Minibinder substitutions against a bacterial dUTP diphosphatase

Target, bacterial dUTP diphosphatase: MQKNDEILYIKRINKFKLPLPAYHKGNGLDLRTSQNITLKPGKKVLVPTGFSIALPKDSIGLIKDRSSLAKKSLHVLAGVIDEDYRGEIGILLINLGKETFHAEKGSRIAQLLILPTKKVKVVEKKKLSLTSRGKNGWGSSGLS

Starting binder, 85 residues: GAESEEETRARYKLLEKLYQQARKKGISPKKRKELAQAMIRVLRALDAATSDPEEKNNYKIMIRFLKRSPNAYAFTLVIEFFRRQ

Here is the predicted structure of the unmutated complex.
């Protein structure tokens, strides 16, 4: 199945000539830091990426951990980028580990997912439609 | 000291109040810009109160983000920086 054909426009904000965000492995665009990072245990840093983006229509951006850094107990906080945001992409990073984290300018520190959105009307119901999983997930377990 | 910590906590609470106002549905772009300017003033006070170069750099980056694009994303980045996990 072909990947989506939509275009993500990117504007370079600073004078550093970092590589454009690009897919590396899987479905996330690499995001790099535009500055050196020294992040002590328990502390947070707001990392500027030096880029802004124009998301495709009916989409959001979602900034997520890279697994290699999650192994070092680094975590990305807040990461939903609304469709109409045109400012610089920032990465809020927290060090939940016991060692100071260091990264040089240009290091890959997060990834950006581009996700389609749906707008829905919320309607309460007394009963929801069953699915084969829902019917099998708890009715057949022999609760008594 | 302890007095400095109380002033800092008060500034964090003000940032949270401004954030809650900024996330109200239907807020006008003009009002959102006014709230961003109010947050910037608080961040400038925090910058002036610290000698830690890493803290100063974080505050300057937050101010830059709010100036360039005073919207929900920038507000969220700022407030989540100060919230405890």
């Amino acid at each position: 199945m072909q990947k989506n054909d939509e275009i993500l426009y990117i504007k370079r904000i600073n004078k550093f000539k970092l590589p454009l965000p690009a897919y590396h492995k899987g479905n996330g665009l690499d995001l790099r830091t535009s500055q050196n990072i020294t992040l002590k245990p328990g502390k947070k840093v707001l990392v500027p990426t030096g880029f802004s983006i124009a998301l495709p229509k009916d989409s959001i951006g979602l900034i997520k951990d890279r697994s290699s850094l999650a192994k070092k107990s680094l975590h990305v906080l807040a990461g939903v980028i609304d469709e109409d945001y045109r400012g610089e992409i920032g990465i809020l990073l927290i060090n939940l580990g016991k060692e100071t984290f260091h990264a040089e300018k240009g290091s890959r520190i997060a990834q950006l997912l581009i996700l389609p959105t749906k707008k829905v009307k919320v309607v309460e119901k007394k009963k929801l439609s069953l699915t084969s999983r829902g019917k099998n997930g708890w009715g057949s377990s022999g609760l008594s | 000291g302890a007095e400095s910590e109380e002033e800092t906590r008060a500034r964090y609470k003000l940032l949270e109040k401004l954030y809650q106002q900024a996330r109200k549905k239907g807020i006008s772009p003009k009002k959102r810009k006014e709230l961003a300017q109010a947050m910037i003033r608080v961040l400038r006070a925090l910058d002036a109160a610290t000698s830690d170069p890493e803290e100063k750099n974080n505050y300057k980056i937050m101010i830059r983000f709010l100036k360039r694009s005073p919207n929900a994303y920038a507000f969220t980045l700022v407030i989540e920086f100060f919230r405890r996990q």

The site spans target strands carrying Lys44, Leu46, Gly90 and Leu92, and loops carrying Ile81, Tyr85 and Glu88. The binder covers it mainly with helices 3 and 4. All structures and binding changes here are computed, not measured in the lab. Each round modifies the best design so far, called the reference. Residues belong to the binder unless marked as the target's.

1. Leu77→His/Phe81→Met — predicted call: much worse. On helix 4, Leu77 rests against target Leu46 and Gly90, while the more polar histidine keeps only Leu46. Met81 retains the phenylalanine's packing on target Lys44 and Leu92 and adds Val45, but loses the backbone hydrogen bond to Lys44. Asn58's contacts and Arg68's salt bridge also disappear, so the cost may be spread across the interface.

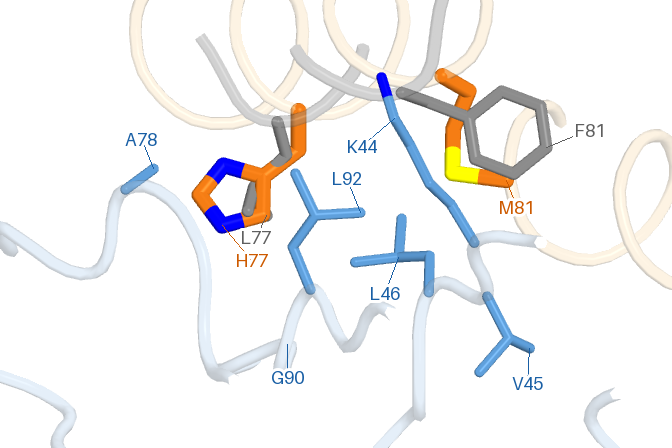
Leu77→His/Phe81→Met near target Lys44, Leu46, Gly90 and Leu92, with old side chains gray, new ones orange and target residues blue. Throughout, dashed lines are the polar contacts of just the one model drawn; the text follows the consensus of the predictions, so the two can differ.

2. Relative to the reference, Arg44→Asn/Asn58→Ser/Ile61→Thr makes the predicted interaction stronger. Position 44, on helix 2, has no stable contact either way. On helix 3, Ser58 gives up target Val45 but keeps the hydrogen bond to the target Leu46 backbone, and Thr61 preserves packing on target Leu46 and Pro48. Glu54 now bonds to the target Thr38 backbone, although Phe81 loses its backbone bond. Smaller side chains may let the helix settle better. All three substitutions carry forward.

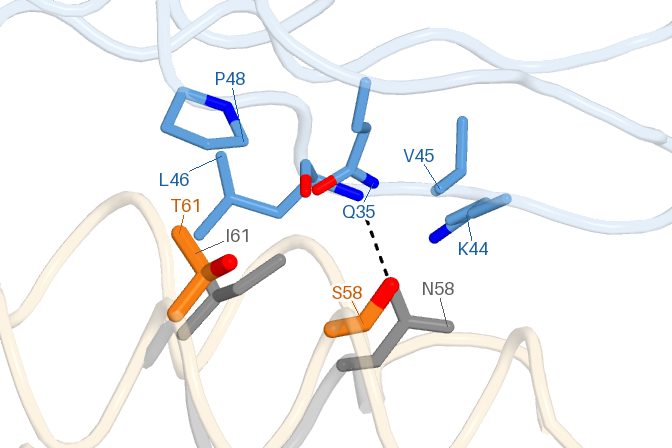
Asn58→Ser/Ile61→Thr beside target Val45, Leu46 and Pro48.

3. Think of Met62→Val/Gln85→His as a large downgrade to predicted binding. Met62 on helix 3 only grazes target Leu46, and valine has no lasting contact. At the binder's tail, His85 brushes target Lys44 and Ile94, where glutamine held nothing steadily. These small changes hardly explain the result, but Glu54 and Ser58 both lose their hydrogen bonds, suggesting that helix 3 shifts.

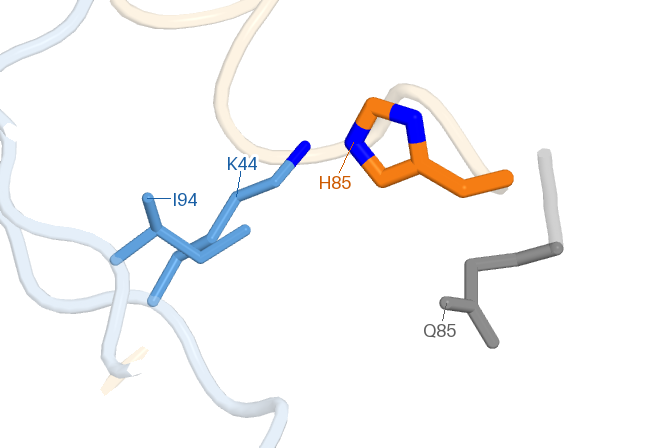
Gln85→His near target Lys44 and Ile94, with the old binder superposed on the new pose.

4. Arg64→Tyr/Phe81→Asp leaves the binder's modelled hold much looser. The variant cannot be placed reliably, so its contacts are unknown. Tyrosine cannot replace the salt bridge from Arg64, on helix 3, to target Glu88. Aspartate puts a charge where a ring covered target Val45 and Leu92. Either could be responsible.

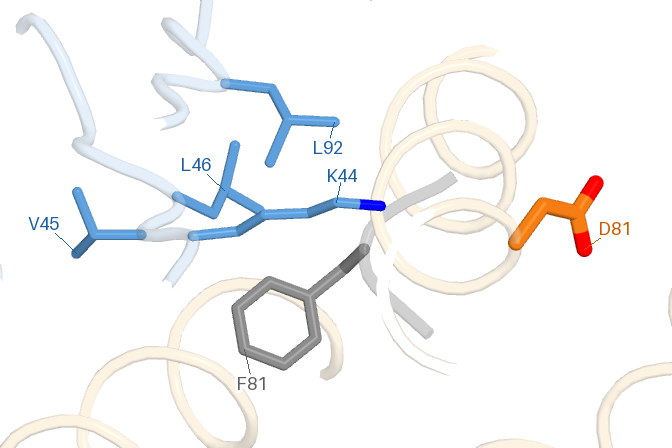
Phe81→Asp near target Lys44, Val45 and Leu92, with the variant superposed on the reference pose.

5. Against the reference, Ser58→Asp/Leu77→Met is predicted to give a much poorer binder. Met77 extends beyond target Leu46 to Gly90, Ile91 and Leu92. Asp58, however, loses serine's bond to the target Leu46 backbone, and helix 3 lets go of target Thr38 and part of its packing on Pro48. Aspartate's charge and lack of a side-chain hydrogen bond donor plausibly outweigh the extra packing.

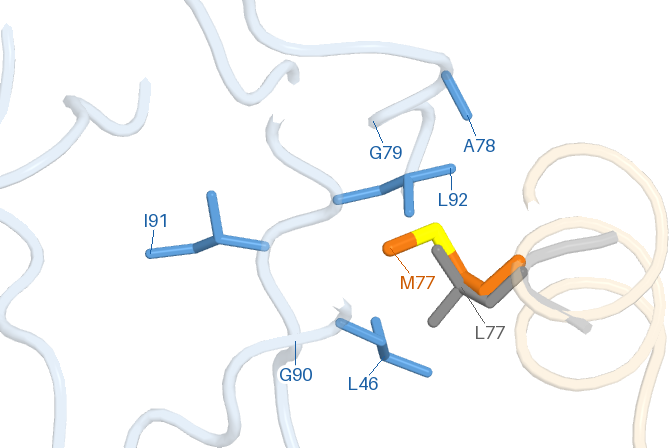
Leu77→Met among target Leu46, Gly90, Ile91 and Leu92.

6. Asn71→Val/Tyr73→Phe — predicted call: worse. Val71, in the loop before helix 4, touches target Tyr85 as asparagine did. Phe73, on helix 4, keeps target Ile81 and Tyr85 and adds Val80, but lacks the hydroxyl that bonded to the target Gly90 backbone. That bond is the clearest loss, though the valine may also contribute.

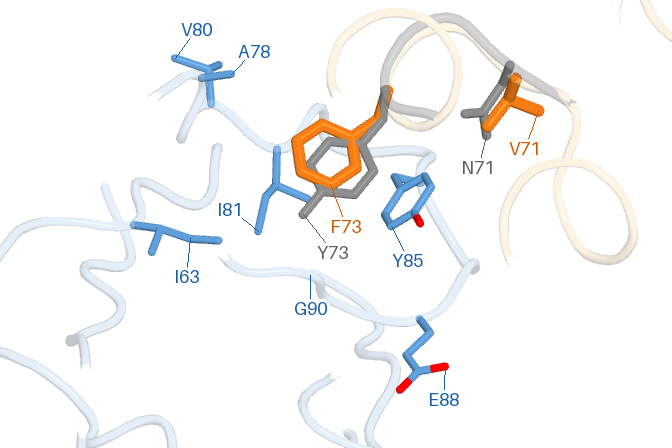
Asn71→Val/Tyr73→Phe near target Val80, Ile81, Tyr85 and Gly90.

7. Glu54→Thr/Phe81→Tyr strengthens the predicted interaction relative to the reference. Thr54, on helix 3, keeps the bond to the target Thr38 backbone and moves its packing from Thr38 to Val45. Tyr81 covers target Lys44, Val45 and Leu92 just as phenylalanine did. Glu55 gains a salt bridge to target Lys43, and Tyr73 reaches target Ile89. The benefit may come through these neighbours, and both substitutions carry forward.

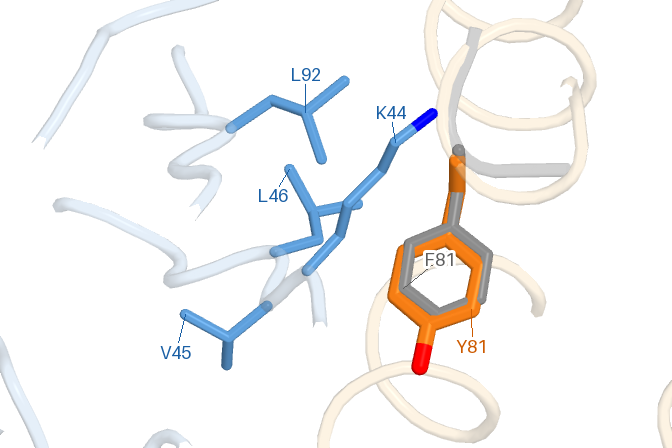
Phe81→Tyr against target Lys44, Val45 and Leu92.

8. Thr54→Gln/Tyr73→Phe amounts to a downgrade in expected binding. Gln54 reproduces both of threonine's contacts. Phe73 trades target Ile89 for Val80 and again loses the bond to the target Gly90 backbone. A second setback with a different partner substitution suggests that this position needs a polar group.

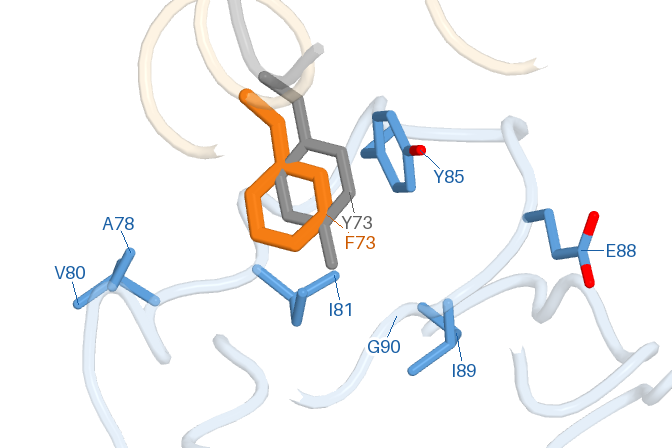
Tyr73→Phe among target Val80, Ile81, Tyr85, Ile89 and Gly90.

9. Ser51→Lys/Ser58→Asn/Tyr73→His leaves the predicted hold far looser than the reference's. Loop position 51 has no stable contact either way. His73 keeps the bond to target Gly90 but loses Ile89. Asn58 keeps its bond to target Leu46 and regains Val45, while Thr54 and Glu55 lose their contacts. The larger residue at 58 may displace that end of helix 3, though no substitution is isolated here.

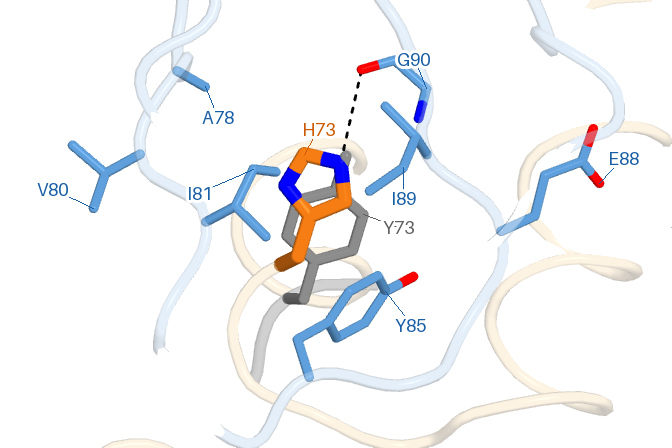
Tyr73→His near target Ile81, Tyr85, Ile89 and Gly90.

10. Met62→Gln/Arg64→Ala/Glu80→Lys is predicted to make a far poorer binder than the reference. No dependable pose emerges. Alanine removes the salt bridge to target Glu88, and glutamine makes position 62 polar beside target Leu46. Lysine reverses the charge of a helix 4 residue that lies on target Ala78 and shares a backbone bond with target Lys44. Their effects cannot be separated.

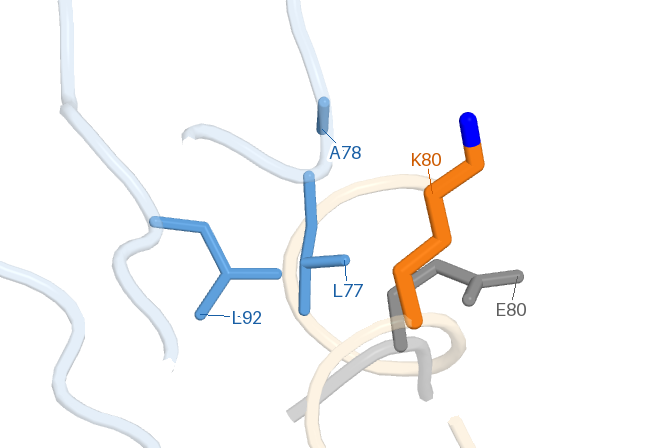
Glu80→Lys near target Leu77, Ala78 and Leu92.

11. Arg68→Val/Glu80→Tyr — predicted call: worse. Arg68, at the end of helix 3, only skims target Ile13 in this reference, and valine makes no stable contact. Tyr80 keeps both of glutamate's contacts. The losses are elsewhere, in Glu55's salt bridge and Tyr73's packing on target Ile89, and the local contacts do not show why.

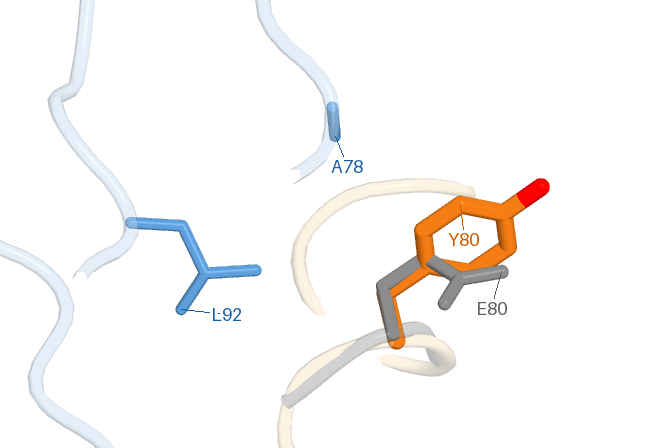
Arg68's partner substitution, Glu80→Tyr, beside target Ala78 and Leu92.

12. Compared with the reference, Asn57→Ser/Asn71→Ser makes the modelled interaction stronger. On helix 3, a glancing contact between Asn57 and target Gln35 becomes a hydrogen bond from serine. Ser71 stays against target Tyr85. The short hydroxyl side chain at 57 may offer better bonding geometry, although either serine could contribute. Both carry forward.

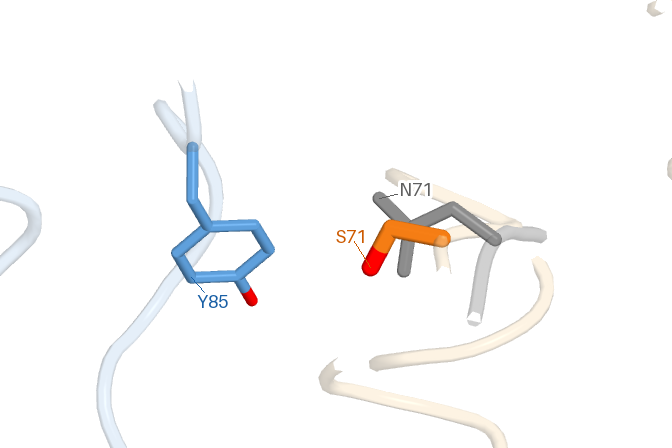
Asn71→Ser beside target Tyr85.

13. Think of Tyr81→Glu/Arg83→Asn as a major downgrade to computed binding. Asn83, just past helix 4, preserves the backbone bond to target Lys44. Glu81 still touches that lysine but loses its own backbone bond to it, along with packing on target Val45 and Leu92. Gln85 also leaves target Ile94. As with aspartate in round 4, an acid seems ill suited to this hydrophobic patch.

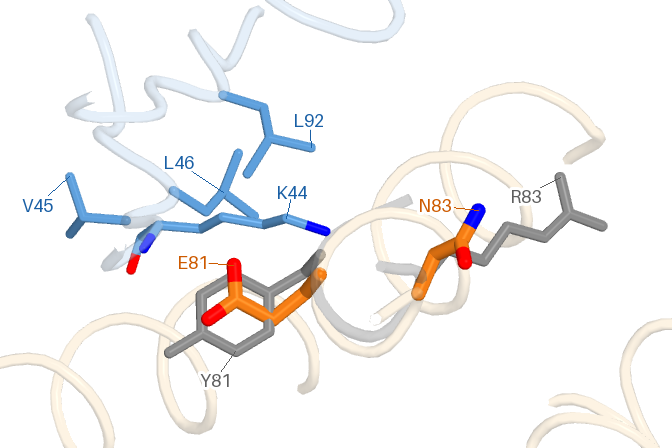
Tyr81→Glu/Arg83→Asn near target Lys44, Val45 and Leu92.

14. Arg64→Phe/Phe82→Gln loosens the predicted hold on the target. Phe64 merely brushes target Glu88, and Arg68, which also pairs with that glutamate in this reference, loses its salt bridge too. Gln82, on helix 4, gives up only a faint contact with target Lys44. Leaving the target's acid without a positive partner is the likelier cause.

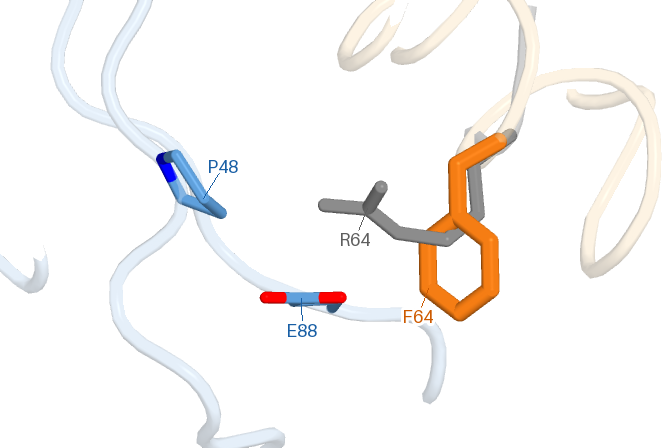
Arg64→Phe near target Pro48 and Glu88.

15. Against the reference, Lys67→Arg/Tyr73→Gln is predicted to leave binding about unchanged. Position 67, on helix 3, has no lasting contact either way. Gln73 keeps target Tyr85, loses Ile81 and Ile89, and moves its hydrogen bond from the target Gly90 backbone to that of Val80. The new bond may compensate for the missing ring. Arg68's salt bridge also goes, with no evident net cost. The reference stays.

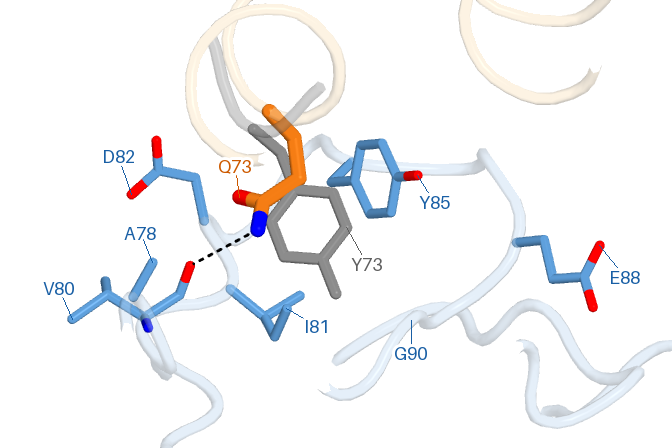
Tyr73→Gln among target Val80, Ile81, Tyr85 and Gly90.

16. Ser69→Asn/Tyr73→Gln — predicted call: no real difference. Loop residue Ser69 grazes target Tyr85 and Gly87, whereas asparagine settles against Gly87. Gln73 again bonds to the target Val80 backbone, this time touching both Ile81 and Tyr85. A backbone hydrogen bond therefore seems more useful here than a ring alone. Neither substitution is kept.

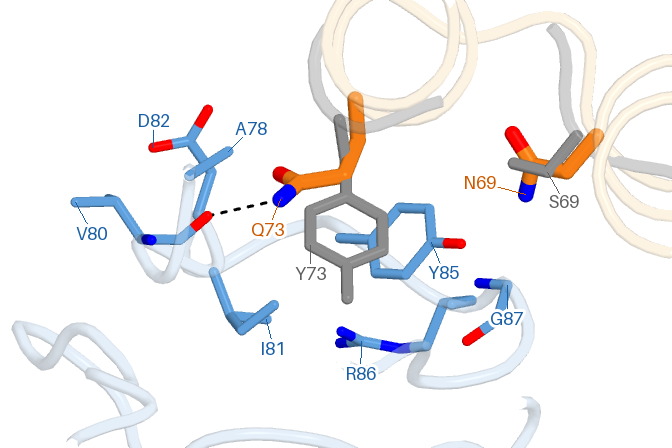
Ser69→Asn/Tyr73→Gln near target Val80, Ile81, Tyr85 and Gly87.

17. Relative to the reference, Ser58→Lys/Leu77→Glu makes the predicted interaction far weaker. The variant has no trustworthy placement. Both original residues meet target Leu46, serine through a backbone bond and leucine through packing. Long, charged replacements probably fit poorly around this hydrophobic residue.

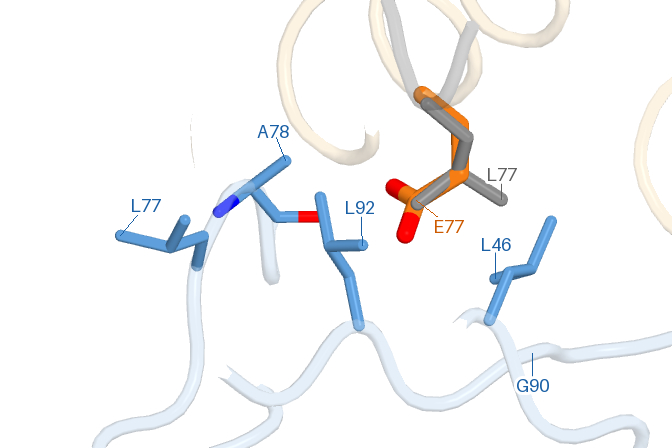
Leu77→Glu near target Leu46, Gly90 and Leu92, with the variant superposed on the reference pose.

The best design is that of round 12, carrying Arg44→Asn/Glu54→Thr/Asn57→Ser/Asn58→Ser/Ile61→Thr/Asn71→Ser/Phe81→Tyr. It is predicted to bind far better than the start, with a confidently modelled interface.

Final binder: GAESEEETRARYKLLEKLYQQARKKGISPKKRKELAQAMIRVLNALDAATSDPTEKSSYKTMIRFLKRSPSAYAFTLVIEYFRRQ

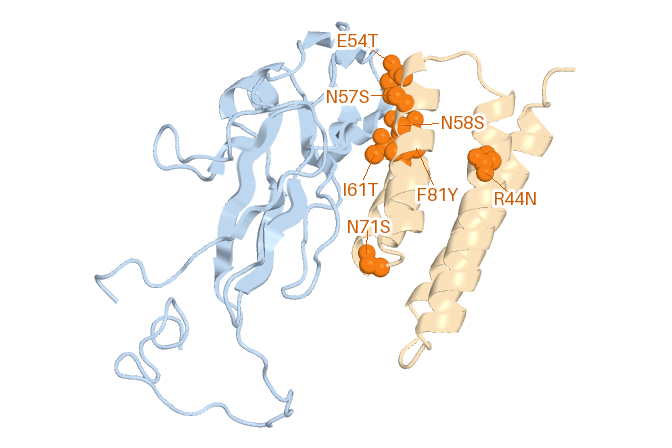
The final complex, with the target pale blue, the binder pale orange and side chains that differ from the start as orange spheres.

Since every round combines substitutions, preferences at single positions are inferences. Along helix 3, the predictions favor small hydroxyl side chains: Thr54, Ser57 and Ser58 bond to target Thr38, Gln35 and Leu46, and Thr61 fits against target Leu46 and Pro48. Charges complement the edges, with Glu55 facing target Lys43, and Arg64, supported by Arg68, facing target Glu88. Phe65, never varied, covers target Pro48 and Glu88 to Gly90.

On helix 4, the predictions favor leucine at 77 against target Leu46 and an aromatic ring at 81 over target Val45 and Leu92, with backbone bonds from 80, 81 and 83 to target Lys44. Position 73 appears to need a side chain that can bond to the target backbone, with tyrosine and glutamine faring about equally. They argue against phenylalanine at 73, larger or charged residues at 58, acids at 77 or 81, and the loss of Arg64 or Met62.